Student: The target is a RelE/ParE family toxin from Chloroflexota: MYELRFLDAALDDLKRLDKGVARRVISRLDWLSVNFELLTPESLTGVLSDFYKFRVGDYRVIYQTLPEERIIIVHAIGHRRDIYRNG

The starting binder is a nanobody, numbered sequentially along its chain: EVQLVESGGGLVQPGGSLRLSCAASGVVYFFIYTGWFRQAPGKGREFVATHNEIDDGTRTNYADSVKGRFTISRDNAGNSVYLQMNSLRAEDTAVYYCLFALSSSSLRTEEYRYWGQGTQVTVSS

Structure prediction before any mutation:
């Protein structure tokens, strides 16, 4: 399985979410980390092509991986309408 | 600066009951994994019980030595975890520690995994 890591900005994003939403996002990210090797991650396009997105209802998680270290690094978490405006 | 504070320990006679509480502060996000561990004098820290929220489900697990006697529970907000200990025995004497961890990987690493300072449970006549 992969290790989950969060940039400080992503931890701040988590703090801004409603607790129910944060619970679901973290639960789904835990699932992602455990199952990552079985999945084809969804890449972003353009200048962000080195990043992946993970969908959790109306929310999106933007992340990168370090495959040799087996680490998922979460960069941002937000509502689908807002996530690209901030970053 | 997550801080965990255990309470509810003490001295109790064999067959008695205690309820341990652990409250998390300093954090506004959700921890998937919570649990209780214990350490008797001269021994390593051992697993007692876990309460885990995975994929919108809940799983509880208990060490064989406490099954049927101990019950772990968690409040709706997920910031507090409890251990109801019934039918206490002398071998339950230990310092009890609560654990909060953000994710499955946090259980294996020190990142986003937090321990309380411990509360003493002593079972003696």
């Amino acid at each position: 399985m992969y290790e989950l890591r969060f940039l400080d900005a992503a931890l701040d994003d988590l703090k801004r979410l409603d607790k129910g939403v944060a619970r679901r996002v973290i639960s789904r990210l835990d699932w992602l980390s455990v199952n990552f090797e079985l999945l084809t991650p969804e890449s972003l396009t353009g200048v962000l092509s080195d990043f992946y997105k993970f969908r959790v209802g109306d929310y999106r998680v933007i992340y990168q991986t370090l495959p040799e270290e087996r680490i998922i690094i979460v960069h941002a978490i937000g509502h689908r309408r807002d996530i690209y405006r901030n970053g | 600066e997550v801080q965990l504070v255990e309470s509810g320990g003490g001295l109790v006679q064999p067959g008695g009951s205690l309820r341990l509480s652990c409250a998390a502060s300093g954090v506004v996000y959700f921890f998937i994994y919570t649990g209780w561990f214990r350490q008797a004098p001269g021994k390593g820290r051992e697993f007692v019980a876990t309460h885990n929220e995975i994929d919108d489900g809940t799983r509880t697990n208990y060490a064989d030595s406490v099954k049927g006697r101990f019950t772990i529970s968690r409040d709706n907000a997920g910031n507090s975890v409890y251990l109801q200990m019934n039918s206490l025995r002398a071998e339950d004497t230990a310092v009890y520690y609560c654990l909060f961890a953000l994710s499955s990987s946090s259980l294996r690493t020190e990142e986003y995994r937090y321990w309380g300072q411990g509360t003493q449970v002593t079972v003696s006549s």

Where does it sit?

Tutor: Across the target's first strand, around E3 to F6, and a helical face that includes R23, I26 and D30. Structures and outcomes here are all computed, with no laboratory measurement.

Student: In the binder's CDR3, S103 grazes target L4 and D30, S105 touches E3 and hydrogen-bonds to L4's backbone, and Y112 packs and hydrogen-bonds at F6. Do S103N, S105Q and Y112I compromise recognition?

Tutor: Yes, predicted recognition is compromised. No reliable pose emerges, and no single substitution can be blamed.

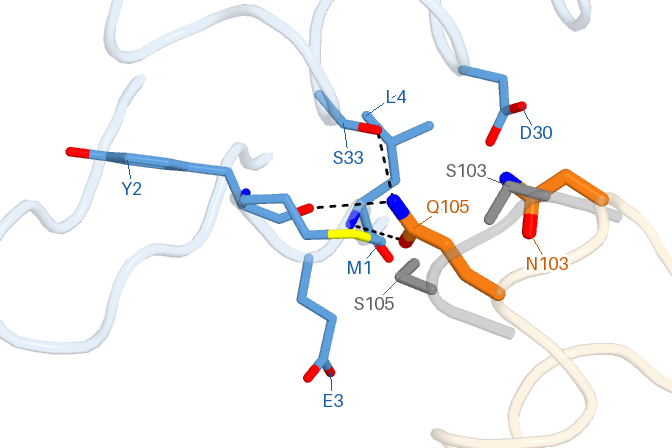
S105Q and S103N near target E3, L4 and D30, with old side chains gray, new ones orange and target residues blue. In every panel, a dashed line is a polar contact in that particular model; the text follows the consensus of the predictions, so the two can differ.

Student: I32 in CDR1 packs against target I26 and D30, E53 in CDR2 brushes R23, and E111 in CDR3 touches R5. Does the I32Y, E53R, E111P variant enhance binding?

Tutor: No, predicted binding falls sharply, leaving the pose uncertain. Arginine might repel target R23, but that is not isolated.

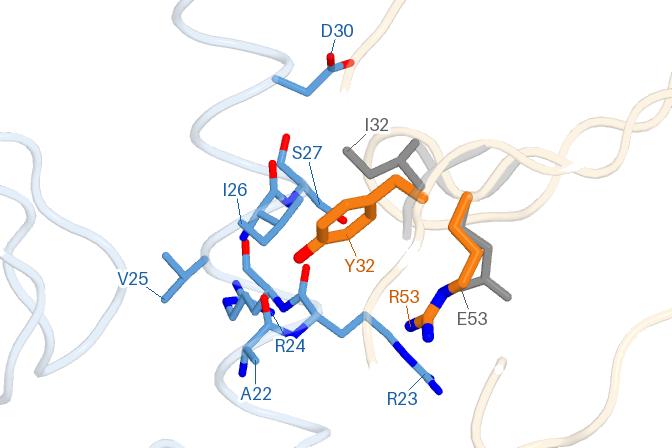
I32Y and E53R laid onto the earlier pose, near target R23, I26 and D30.

Student: Binder Y29 grazes target L14 and K15, D56 has no steady partner, and L102 rests on F6 and I26. Do Y29W, D56W and L102R reduce affinity?

Tutor: Yes, predicted affinity decreases, with no dependable pose. Placing a charge against hydrophobic F6 and I26 is one possible cause.

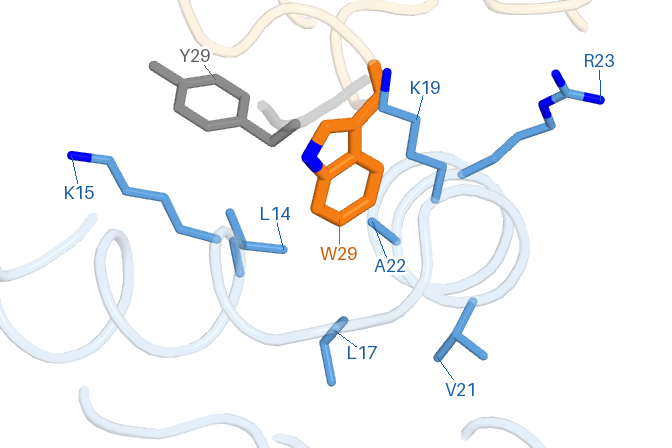
Y29W laid onto the earlier pose, near target L14, K15 and K19.

Student: Does Y112G alone, removing the ring that meets target F6, compromise recognition?

Tutor: Yes, modelled recognition suffers and the pose is unresolved. Tyrosine's packing and its hydrogen bond to F6's backbone probably help anchor CDR3.

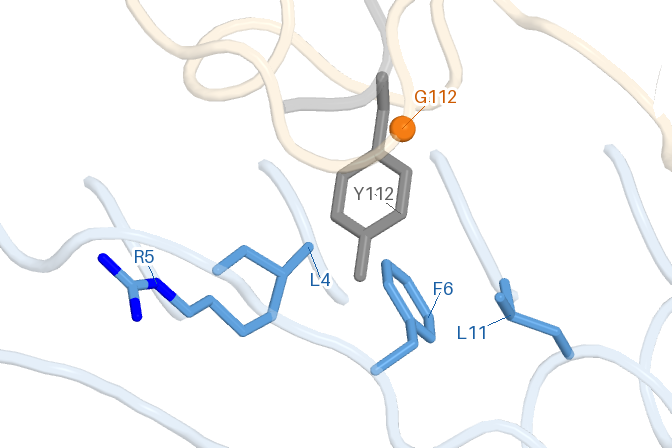
Y112G beside target R5 and F6.

Student: Does I32L, at the contact with target I26 and D30, enhance binding?

Tutor: Yes, it enhances predicted binding, and becomes the best design so far. Leucine keeps both contacts and adds S27, while binder F30 gains target K15. Branching farther from the backbone may suit this helix face.

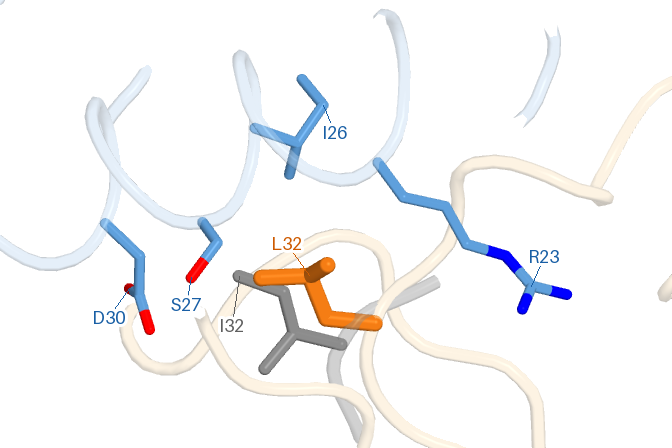
I32L beside target I26, S27 and D30.

Student: Binder L32 now touches target I26, S27 and D30, L102 covers F6 and I26, and Y112 meets R5 and F6. Do L32T, L102Y and Y112F reduce affinity?

Tutor: Yes, predicted affinity drops steeply. T32 keeps only I26, Y102 trades I26 for L11, and F112 lacks the hydroxyl that bonds to F6's backbone. Any of these could contribute.

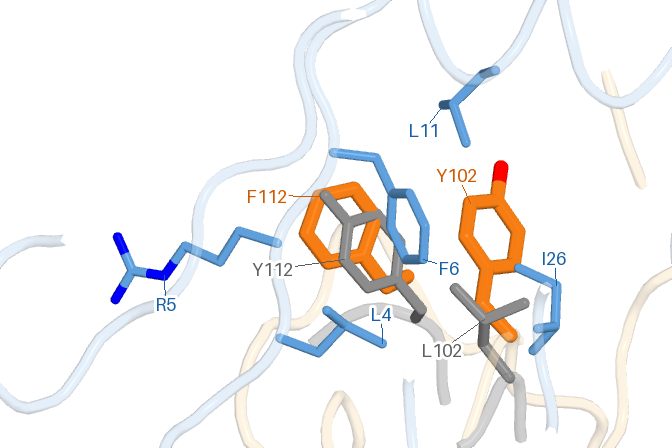
Y112F and L102Y near target F6, L11 and I26.

Student: Does L32V, at that same I26, S27 and D30 patch, compromise recognition?

Tutor: Yes, predicted recognition weakens. Valine, like threonine, touches only I26, apparently lacking leucine's reach.

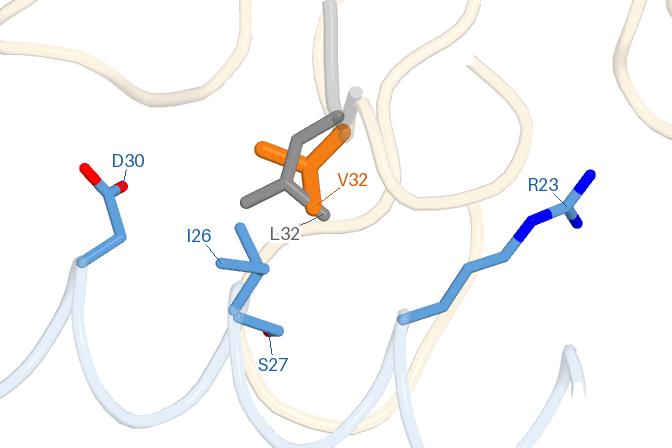
L32V beside target I26, S27 and D30.

Student: In the best design so far, Y29 hydrogen-bonds to the backbones of target K15 and L17, packs on K19, and bonds to R23 through its own backbone. Does Y29D enhance binding?

Tutor: No, it reduces modelled binding. Aspartate keeps K19 and R23 but loses the K15 and L17 bonds. Despite the positive charges nearby, it seems a poor replacement for a large ring.

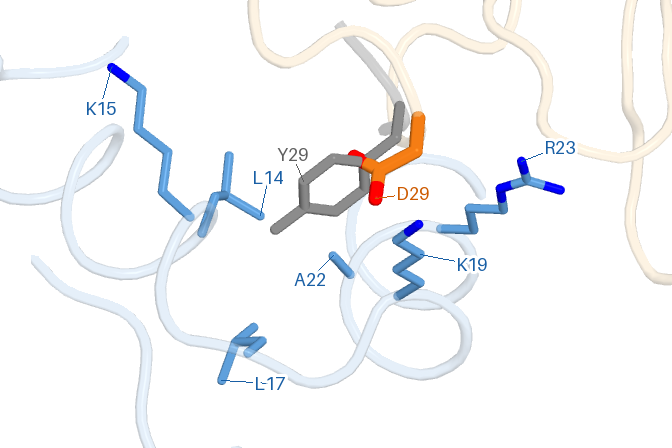
Y29D near target K15, L17, K19 and R23.

Student: R108 in CDR3 lies against target M1. Does R108G reduce affinity?

Tutor: Yes, computed affinity decreases. Glycine loses M1 and only skims E3, and binder L32 and Y33 lose target D30. A more flexible loop may be responsible.

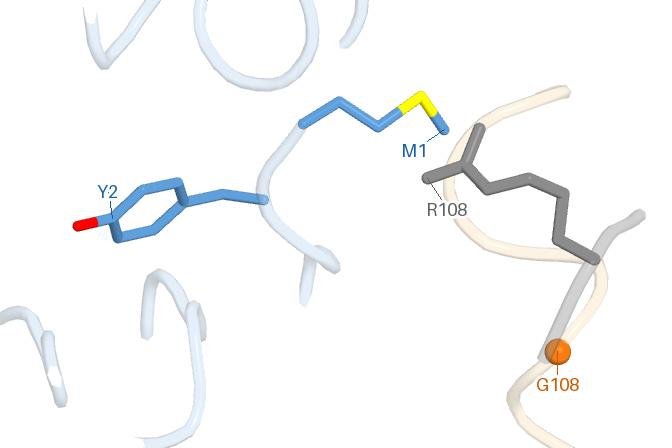
R108G near target M1 and Y2.

Student: Binder S105 touches target E3 and hydrogen-bonds to L4's backbone. Does S105Y compromise recognition?

Tutor: Yes, severely in the prediction, and no convincing pose remains. A bulky ring probably cannot fit so close to the strand.

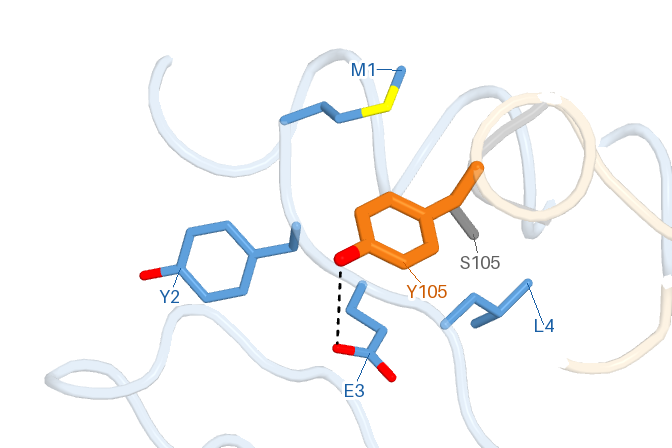
S105Y beside target E3 and L4.

Student: Binder F30 packs against target L14, K15, A22 and I26, E53 forms a salt bridge with R23, and R108 touches M1. Does the F30Y, E53D, R108L variant enhance binding?

Tutor: No, predicted binding declines. D53 and L108 keep their partners, but Y30 shifts to R23 and neighboring Y29 loses several contacts. The added hydroxyl may be unwelcome in a largely hydrophobic patch.

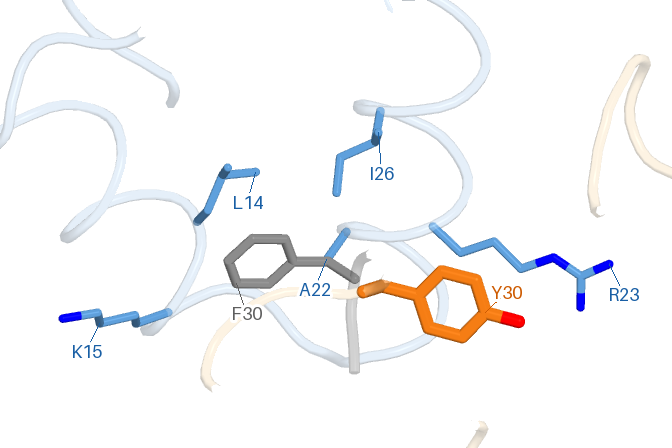
F30Y near target L14, A22, R23 and I26.

Student: Does L102G, removing the side chain on target F6 and I26, reduce affinity?

Tutor: Yes, predicted affinity falls greatly, without a trustworthy pose. Covering that hydrophobic pair appears central.

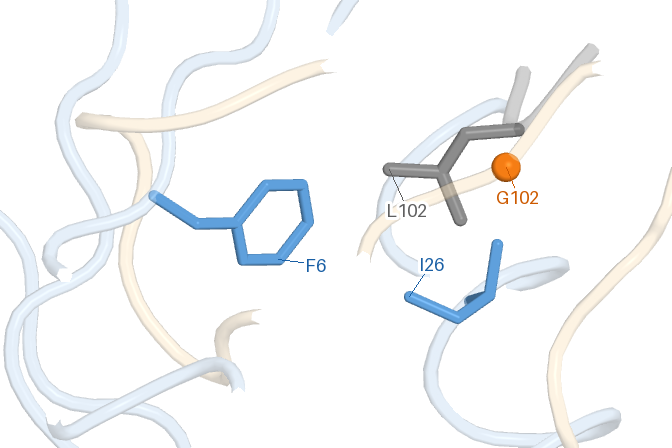
L102G laid onto the earlier pose, near target F6 and I26.

Student: Binder Y29 reaches target K15, L17, K19 and R23, F30 fills the patch by L14, and I54 grazes S27. Do Y29W, F30L and I54Q compromise recognition?

Tutor: No, predicted recognition is about the same, so the I32L design stays. W29 loses the K15 and L17 bonds but adds A22, L30 keeps only L14, and Q54 hydrogen-bonds to S27 and D30. Gains may offset losses.

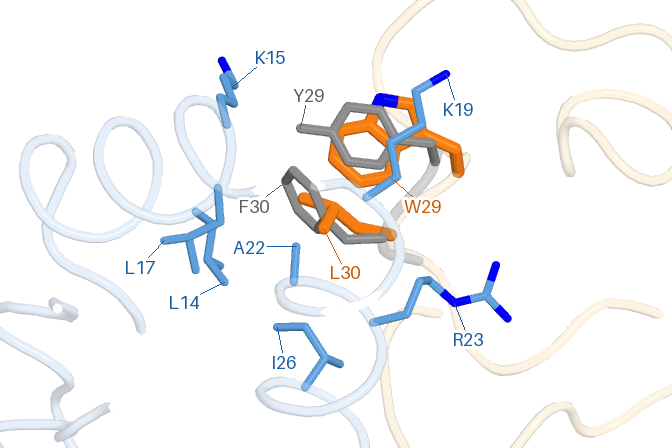
Y29W and F30L near target L14, K19 and A22.

Student: Binder L102 covers target F6 and I26, L107 has no steady contact, and E111 touches R5 while lying near the like-charged E3. Does the L102I, L107A, E111P variant enhance binding?

Tutor: Yes, predicted binding improves greatly, and all three carry forward in the best design so far. I102 keeps both partners, A107 packs on E3 and R5 and pairs backbone to backbone with L4, and P111 meets L11. Closer strand pairing and less repulsion could both help.

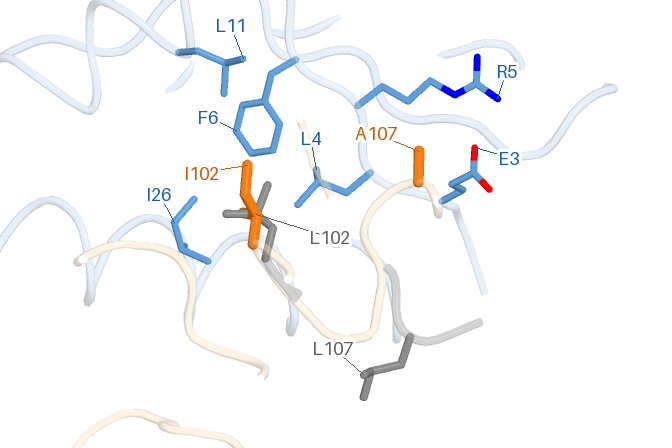
L102I and L107A near target E3, L4, R5, F6 and I26.

Student: Binder I54 brushes target S27, S106 brushes E3 and L4, and A107 lies along the strand. Do I54G, S106T and A107L reduce affinity?

Tutor: Yes, predicted affinity decreases. G54 still brushes S27 and T106 packs on L4, but L107 has no steady contact. The lost backbone pairing is a plausible cause.

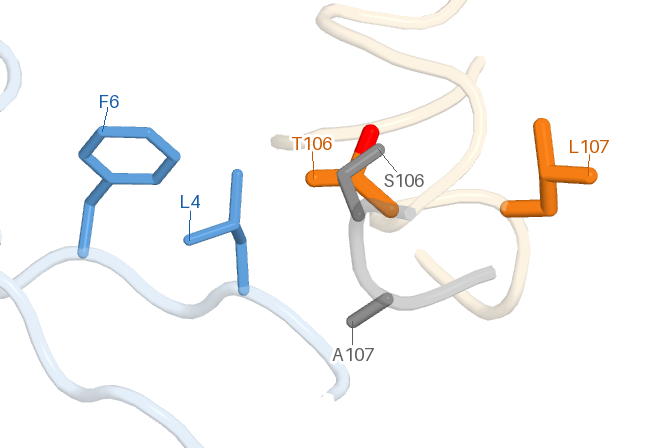
A107L and S106T near target L4 and F6, with the old binder laid onto the new pose.

Student: Binder Y112 still packs on target R5 and F6 and bonds to F6's backbone. Does Y112I alone compromise recognition?

Tutor: Yes, modelled recognition is badly compromised, with no settled pose. Hydrophobicity alone evidently cannot replace the ring and hydroxyl.

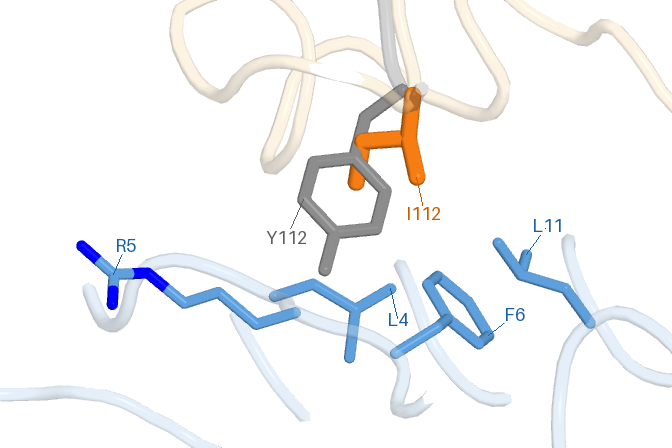
Y112I beside target R5 and F6.

Student: Does I102T, at the contact with target F6 and I26, enhance binding?

Tutor: No, it greatly reduces predicted binding. Threonine only skims both residues. It branches like isoleucine, but is probably too small and polar.

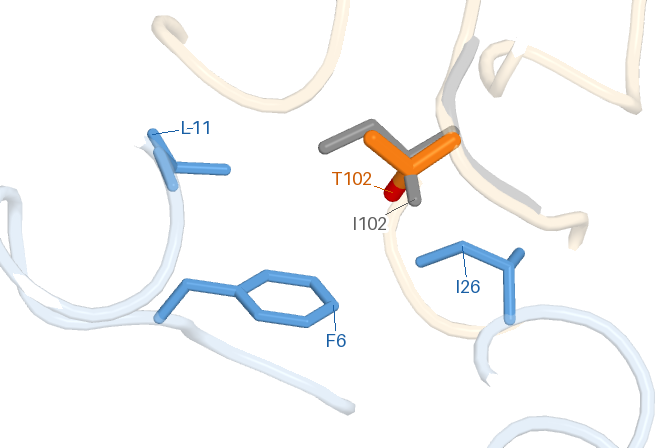
I102T beside target F6 and I26.

Student: Binder A107 touches target E3 and R5 and pairs with L4. Does A107L by itself reduce affinity?

Tutor: Yes, predicted affinity drops sharply. Leucine loses all those contacts, suggesting that a small side chain lets the backbones meet. The contacts do not clearly explain why it costs more alone than with I54G and S106T.

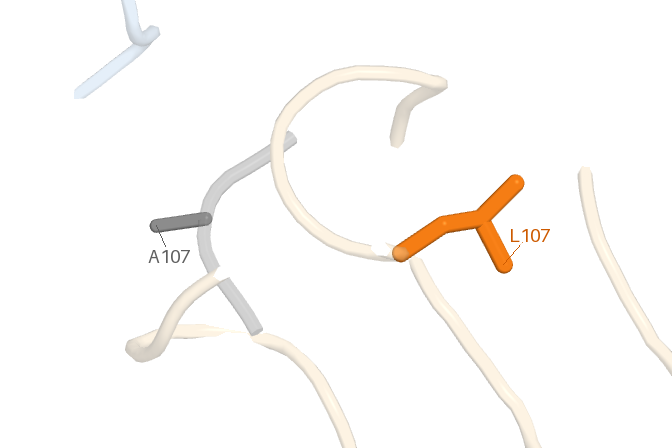
A107L, with the old binder laid onto the new pose and no target residue close enough to draw.

Student: Binder D55 hydrogen-bonds through its backbone to target S27, S106 grazes E3 and L4, and P111 rests on L11. Do D55Y, S106T and P111K compromise recognition?

Tutor: Yes, predicted recognition is far worse. Y55 adds target W31, T106 packs on L4, and K111 forms a salt bridge with D8, but binder S105 and A107 both lose their backbone bonds to L4. The new contacts apparently cannot repay that loss.

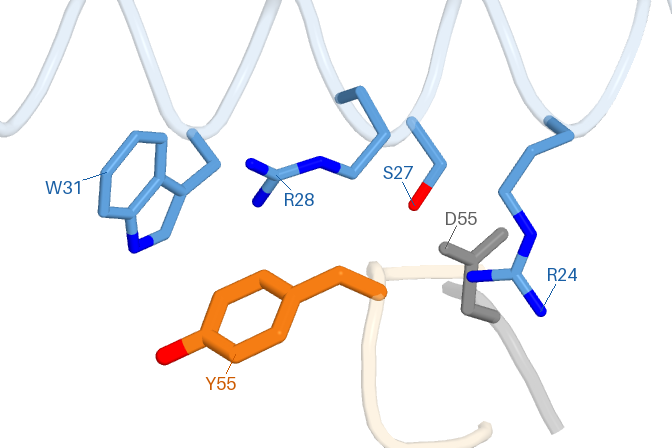
D55Y near target S27 and W31.

Student: Which design is best overall?

Tutor: The one with I32L, L102I, L107A and E111P, predicted to bind far better than the start, with a confidently modelled interface: EVQLVESGGGLVQPGGSLRLSCAASGVVYFFLYTGWFRQAPGKGREFVATHNEIDDGTRTNYADSVKGRFTISRDNAGNSVYLQMNSLRAEDTAVYYCLFAISSSSARTEPYRYWGQGTQVTVSS

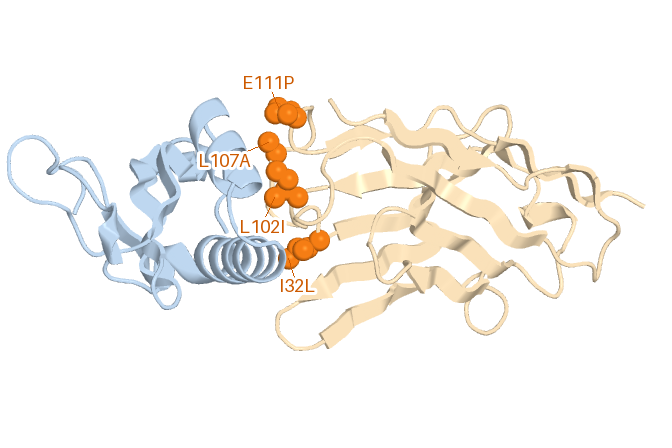
The final complex, target pale blue and binder pale orange, with side chains that differ from the start as orange spheres.

Student: What does this target want from a binder?

Tutor: The predictions favor a CDR3 lying close along the target's strand, with small S105 and A107 pairing with L4. They favor leucine or isoleucine at binder position 102 to cover F6 and I26, and tyrosine at 112 to pack on F6 and bond to its backbone. Binder serines 103 to 105 hydrogen-bond to target D30, while P111 meets L11, though its own contribution is not isolated.

On the helical face, they favor leucine at binder position 32 and a large aromatic at 29, with F30 against target L14 and A22 and E53 pairing with R23. They disfavor bulk at 105 or 107, small or polar residues at 102, shorter side chains at 32, aspartate at 29, glycine at 108, and losing the tyrosine at 112.